The target is human mitochondrial mRNA pseudouridine synthase RPUSD3.

Target sequence: LGVRPVPEDAGFGTEARHQRQPRGSCQRSGPLGDQPFAGLLPKNLSREELVDALRAAVVDRKGPLVTLNKPQGLPVTGKPGELTLFSVLPELSQSLGLREQELQVVRASGKESSGLVLLSSCPQTASRLQKYFTHARRAQRPTATYCAVTDGIPAASEGKIQAALKLEHIDGVNLTVPVKAPSRKDILEGVKKTLSHFRVVATGSGCALVQLQPLTVFSSQLQVHMVLQLCPVLGDHMYSARVGTVLGQRFLLPAENNKPQRQVLDEALLRRLHLTPSQAAQLPLHLHLHRLLLPGTRARDTPVELLAPLPPYFSRTLQCLGLRLQ

Starting nanobody, numbered sequentially along its chain: EVQLVESGGGLVKPGGSLRLSCAASGFTFSNWAAAWFRQAPGKEREFVSAISWSGSTYYADSVKGRFTISRDNAKNSLYLQMNSLRAEDTAVYYCAATPGYEDFYSSHEYDYWGQGTLVTVSS

Structure prediction before any mutation:
């Protein structure tokens, strides 16, 4: 019979790890020094302008629930008098026709990230959802999925990242620092064991599109988790300097070099992104809370999915790097 | 063993003042953020105020200008000075703490909680 087997030697698992030629292209950013990235909040935004922007950022309204796609760089909380999401909730409530009902933040993307914010005009609904999220976290059942673009490709296509983290105050800045082999004493002094799951969705141009699912809550944990994978999130100007490169190999620098620095991208990546070094120093954090699972209306219903579209600068980066979500 | 014990609740007339305390033990309080939440009868728990380990303070809109949060790290204590009290401030007040957070207002961010102390504002 005329059937030939295919040589199995072609399928041996040793592959050259070369950068693949990206298939995407993108439009150039302007060189003017204004906002080169689409979808960012303007500088010097007034209170009224912020309320208008947040009203336009509503992606869903269901009963007492209001879902926003929060712009990158808007803090959720801050000092009294600072312009934050929390600070303008009364005006946002009025703008949405909720009048005297107070909006409460149920769940939000991190300070520097973009994406889903879940608000409630009903305290009972807020409390029930917060209990749901707490229970899911204790059961190690993820409810939130972030998308990130990373500078570097994780060695594994999926996995878990476990790290003990603490906050340290260094030169007037609160920084998240990993702790090796924490003792029970360390835990009581404020070290917290953290966990996230990750999955690489696409790779291109030495970068990855990564889904991240946190199972713990800690300041900047996803950024530091990706630094620990030697694959800093694109636009991470707080922690990316902890990844050093010598002779083409990446390694972790000691956390004692903790001063935040503007992220430095290599020339090939700058060319792929069509950015000058000055523009790259203004790169927004590419960390976006894309999906959130809520409990169904009835106890036995399947979870309801909320989605926030990727910001325009995020989509541009994907196009430049030849990456696709899906 | 981490413990948070609230005290200082009681009955007070509208317009009056009250000071709540929260004694912390079993952890290094000075390294942690702390907050007050409250739960009115028949209602759900809501954010009142928070203070970071570096001393930055945050308040719900309904209490701004009337309540002051503070901490004394030497005594491992958290305080809430409540002035110009109103009937709607009637609630059980809870102390909460966490070593790390993104958002001060969310109960999701706090790992440890006290048992609560009742504040009643009534004529």

Every structure and binding outcome described here is a computational prediction, not a measurement.

Q: Binder W32 in CDR1 rests on target G190, and Y105 in CDR3 lies against target V76, T77, F86 and V105. Can I order W32→Y with Y105→F without worrying about losing binding?

A: Yes, predicted binding improves, and this variant becomes the baseline. Y32 keeps the G190 contact and hydrogen-bonds to the target backbone at I187 and L188, while F105 loses only V76. The new bonds are a plausible cause, though neither substitution is tested alone.

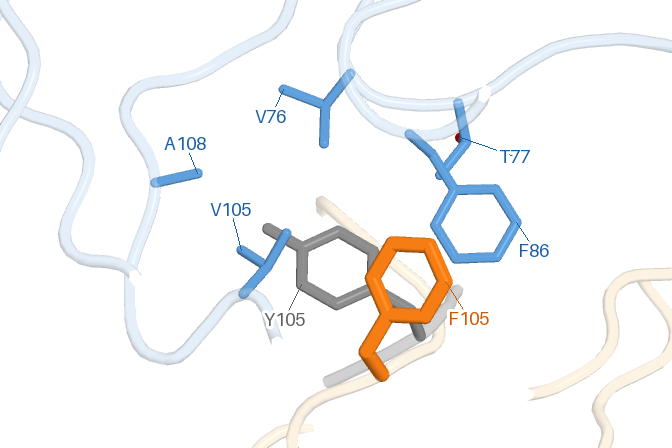
Y105→F beside target V76, T77, F86 and V105, with the old side chain gray, the new one orange and target residues blue. Only one of the repeated predictions is pictured each time, with dashes for its possible hydrogen bonds; the text counts only contacts that most of the models share.

Q: Binder F105 touches target T77, F86 and V105, and E109 in CDR3 touches target V217. Which ranks higher, F105→Y with E109→D or the baseline?

A: The variant is predicted to bind more strongly and is carried forward. Y105 contacts V76 and V105, D109 forms a salt bridge with target R137, and binder G100 gains backbone hydrogen bonds to target S219. These polar links may explain the gain.

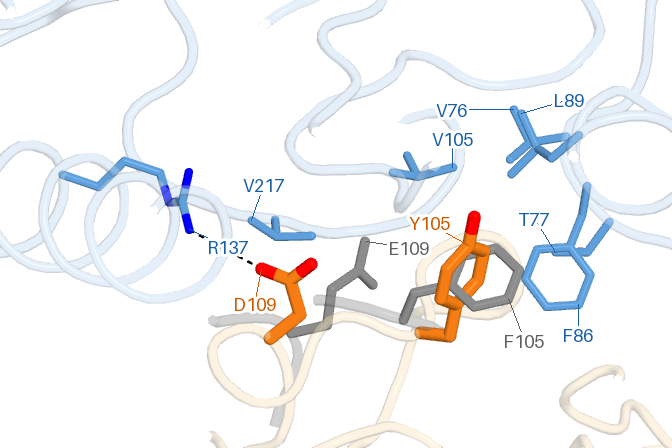
F105→Y and E109→D with target V76, F86, V105, R137 and V217.

Q: Binder S56 in CDR2 grazes target K79, while D109 pairs with target R137. Does S56→D with D109→E send binding up, down or leave it flat?

A: Flat, in the prediction, so the baseline stays. D56 forms a salt bridge with K79 and E109 keeps the one with R137, but binder G100 loses its bonds to target S219. Gains and losses may cancel.

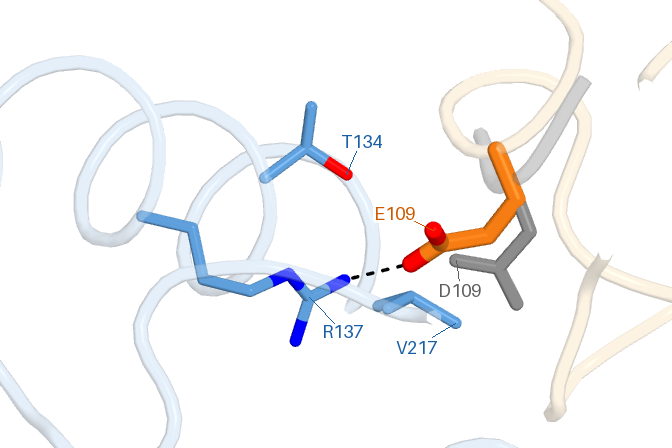
D109→E with target T134, R137 and V217.

Q: Binder D109 pairs with target R137. Is D109→M safe to order?

A: No, predicted binding drops sharply, and the baseline stands. The binder can no longer be placed reliably. Methionine is uncharged, so the likely cause is the loss of an acidic partner for the arginine.

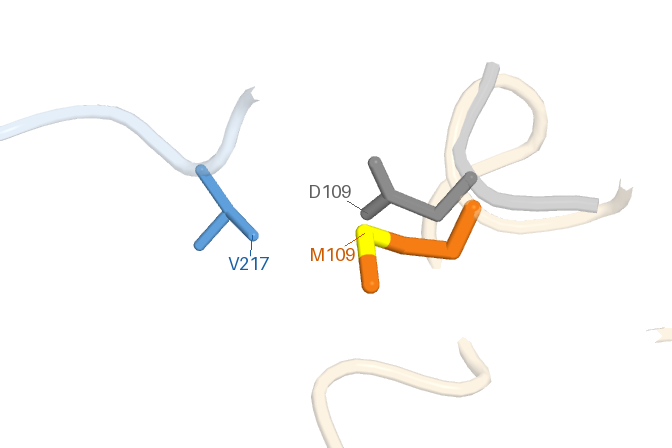
D109→M near target V217, with the old binder laid onto the new pose.

Q: Binder H108 in CDR3 lies along target helix residues Q130, K131 and T134, next to D109's bridge with target R137. How does H108→W with D109→E rank against the baseline?

A: The baseline is predicted to bind more strongly and is kept. W108 contacts target R107, Q130 and V217, position 109 loses its salt bridge, and binder G100 lets go of target S219. Tryptophan may be too bulky for histidine's place on the helix.

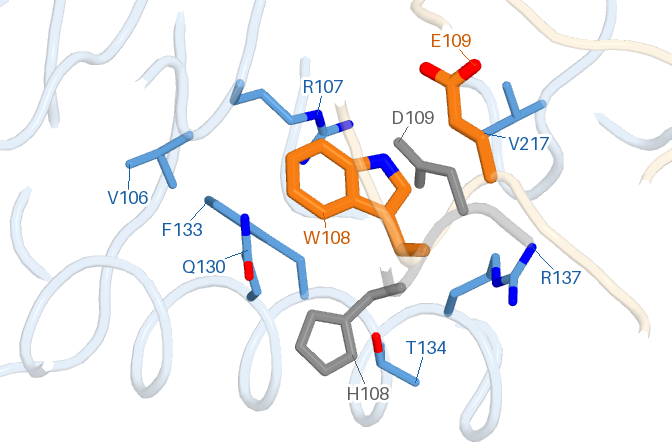
H108→W and D109→E with target R107, Q130, T134, R137 and V217.

Q: Starting from those same contacts of binder H108 and D109, is H108→Y with D109→E up, down or flat?

A: Up, as computed, giving a new baseline. Y108 stays on target Q130, K131 and T134, hydrogen-bonds to S127 and makes a backbone hydrogen bond to R138. E109 bonds to target T134 and pairs with R137. A single ring with a polar group seems to suit this polar helix face.

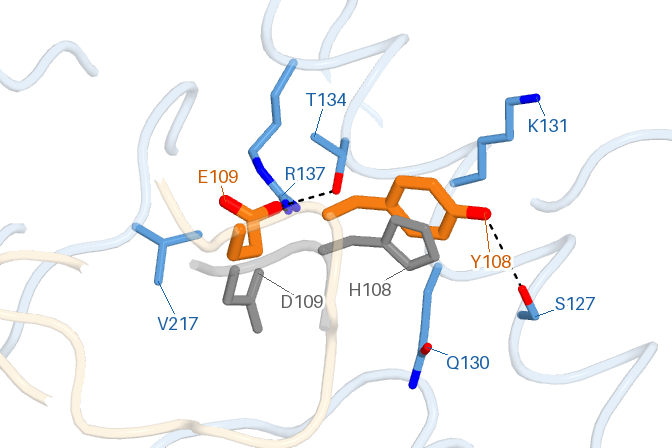
H108→Y and D109→E with target S127, Q130, K131, T134 and R137.

Q: Binder framework residue D61 touches target P90 and E102, S106 touches target Q130, and Y108 bonds to target S127. Can I order D61→K, S106→D and Y108→F together without losing binding?

A: No, binding is expected to drop, so the baseline remains. K61 and D106 keep their predecessors' contacts, but F108 loses the bonds to target S127 and R138. The missing hydroxyl is a reasonable suspect, though three substitutions share the result.

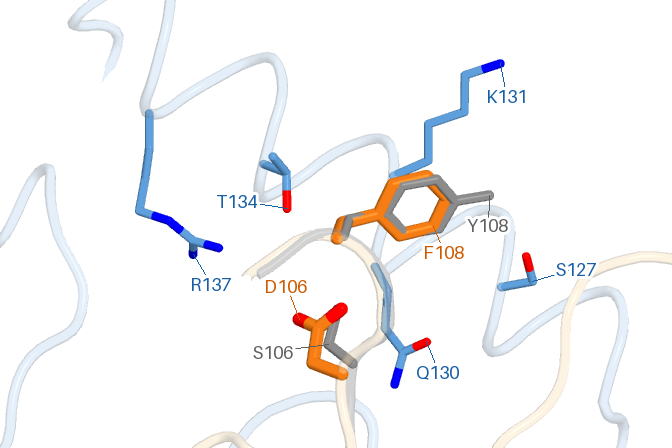
Y108→F and S106→D with target S127, Q130, K131 and T134.

Q: Binder D103 in CDR3 has no stable target contact, while Y108 sits on the helix and bonds to target S127. Which binds better, D103→T with Y108→H or the baseline?

A: The baseline, by a wide predicted margin, and it is retained. The variant has no dependable pose, so contacts cannot show which substitution is responsible.

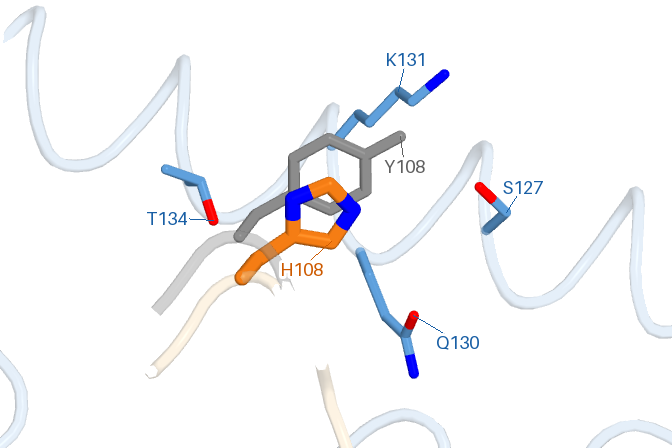
Y108→H with target S127, Q130, K131 and T134.

Q: Binder S107 only brushes target Q130, beside Y108 on the helix. Up, down or flat for S107→P with Y108→H?

A: Far down in the prediction, leaving the baseline unchanged. No convincing binding position emerges. Proline restricts the backbone and might distort CDR3, but its effect is not isolated.

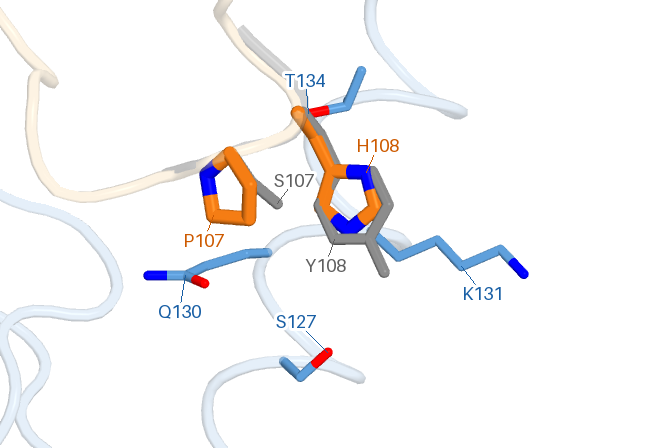
S107→P and Y108→H with target S127, Q130, K131 and T134.

Q: In CDR2, binder W53 covers target L167, E168, H169 and N174, and Y59 grazes target F86. Can I safely order W53→V with Y59→I?

A: Yes, predicted binding holds steady, though the baseline is not replaced. V53 makes no lasting contact, and I59 still grazes F86. Either the tryptophan contributes little, or gains elsewhere compensate, such as a salt bridge from binder E44 to target K131.

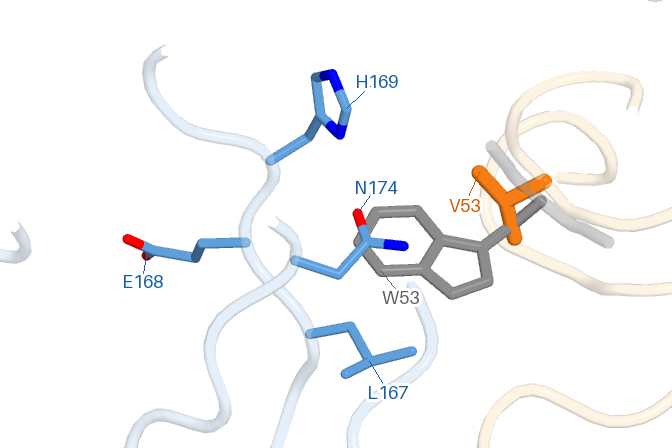
W53→V with target L167, E168, H169 and N174.

Q: Binder D103 lacks a steady partner, and Y108 bonds to target S127 and R138. Rank D103→G with Y108→H against the baseline: which is stronger?

A: The variant appears stronger in the model and becomes the baseline. G103 also lacks a partner, H108 keeps the helix packing without those bonds, and binder F47 gains contact with target F86. The contacts do not clearly explain the gain; glycine may let the loop settle more easily.

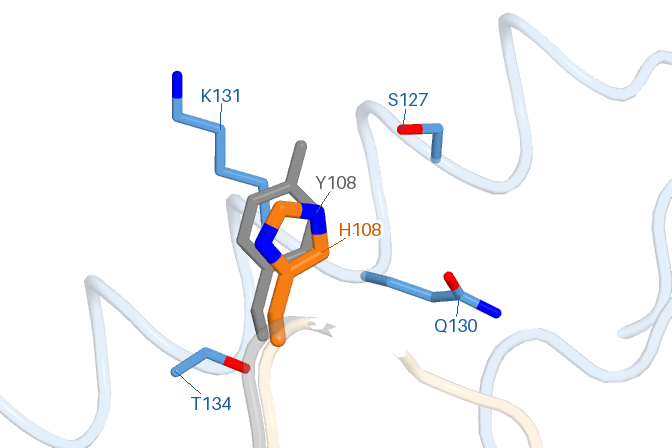
Y108→H beside target S127, Q130, K131 and T134.

Q: Neither binder K64, in the framework, nor G103 touches the target consistently. Is K64→E with G103→D up, down or flat?

A: Steeply down, as modelled, so the baseline holds. The variant finds no reliable pose, and contacts offer no explanation.

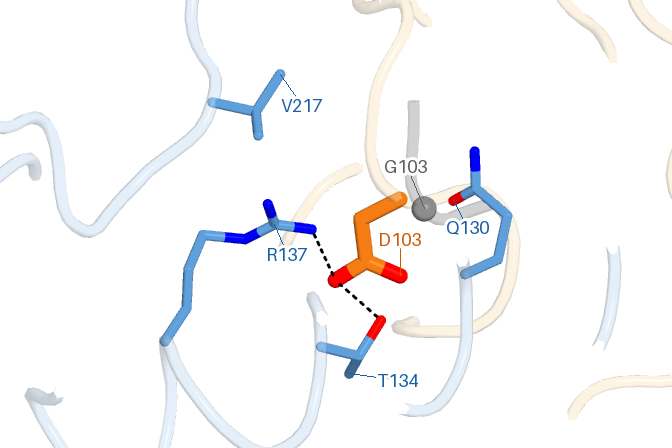
G103→D near target Q130, T134, R137 and V217, with the old binder laid onto the new pose.

Q: Binder A33 in CDR1, like G103, has no regular target contact. Can I order A33→V with G103→D without concern?

A: No, predicted binding falls, and the baseline is kept. V33 gains no contact, D103 skims target T134 and R137, and binder E102 loses its hydrogen bond to target S219. The larger side chains may shift the loops.

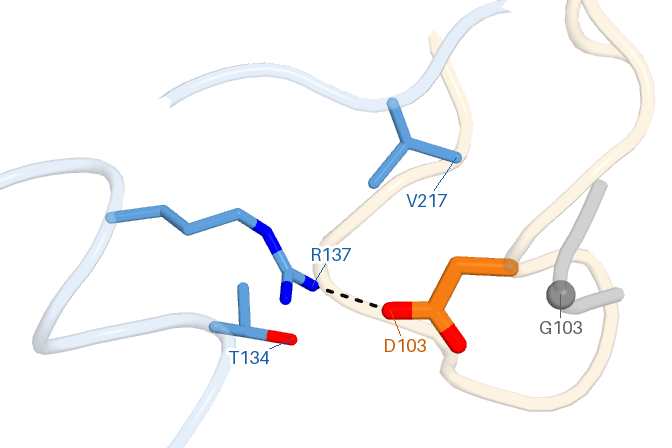
G103→D near target T134, R137 and V217, with the old binder overlaid on the new pose.

Q: Binder S54 in CDR2 just reaches target N174, and G103 has no steady partner. Which ranks higher, S54→E with G103→D or the baseline?

A: The baseline is predicted to be far stronger and stays. E54 hydrogen-bonds to N174 and D103 brushes target V105 through A108, but binder Y32 loses its bond to target L188 and F47 leaves target F86. The new bond may come at the expense of the overall fit.

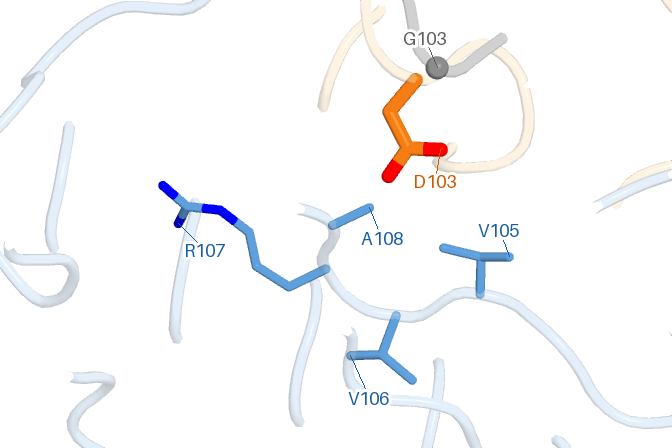
G103→D with target V105, V106, R107 and A108.

Q: Binder D61 sits near the like-charged target E102, T98 grazes target K192, Y101 touches target V217, G103 has no steady contact, and S106 meets target Q130. Up, down or flat for D61→K, T98→E, Y101→M, G103→D and S106→D together?

A: Up, by prediction, and all five enter the baseline. K61 removes the like-charge pairing, and E98 forms a salt bridge with K192 as binder D111 switches from that lysine to target R138. D106 stays on Q130, while M101 and D103 have no stable contacts. Better charge matching is a plausible reason, though no single substitution can take the credit.

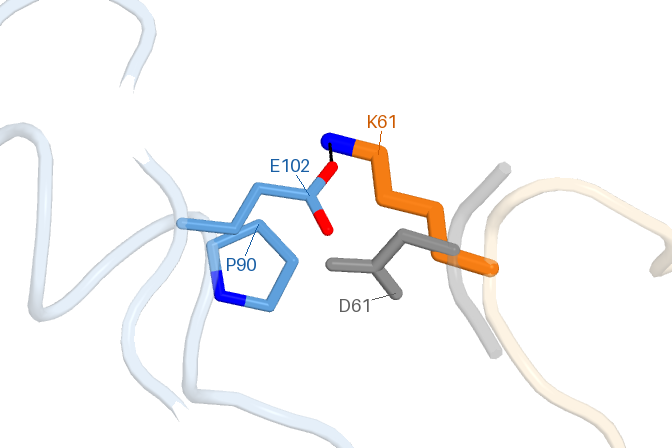
D61→K with target P90 and E102.

Q: Binder H108 now lies against target S127, Q130, K131 and T134. Can I order H108→F without losing binding?

A: No, binding is predicted to weaken, so H108 stays. F108 touches the same four residues, so those contacts do not explain the drop. This polar surface may prefer a ring with a polar group.

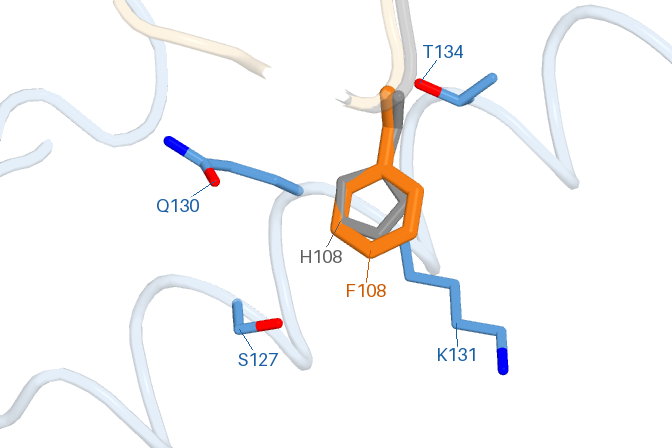
H108→F with target S127, Q130, K131 and T134.

The best design carries W32→Y, D61→K, T98→E, Y101→M and S106→D, and is predicted to bind far better than the start.

Final sequence: EVQLVESGGGLVKPGGSLRLSCAASGFTFSNYAAAWFRQAPGKEREFVSAISWSGSTYYAKSVKGRFTISRDNAKNSLYLQMNSLRAEDTAVYYCAAEPGMEDFYDSHEYDYWGQGTLVTVSS

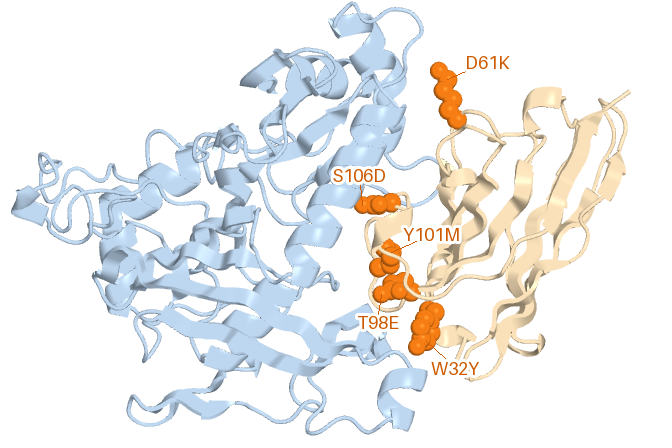
The final complex, with the target pale blue, the binder pale orange and side chains that differ from the start as orange spheres.

The predictions favor a binder whose CDR3 grips the target helix from S127 to R138. That means histidine or tyrosine at binder position 108, and aspartate or glutamate at 109 to meet target R137. The best model also matches charges elsewhere, with binder E98 at target K192, D111 at target R138 and K61 near target E102.

Beyond the helix, the favored design has binder Y32 bonding to the target backbone at I187 and L188, G100 bonding to target S219, and an aromatic ring at 105 on target F86 and V105. Binder W53 appears replaceable despite its broad contact.

The predictions argue against methionine at binder position 109 and phenylalanine at 108. Tryptophan at 108, proline at 107, threonine at 103, valine at 33 and glutamate at 54 or 64 also merit caution, although each appears only alongside another substitution.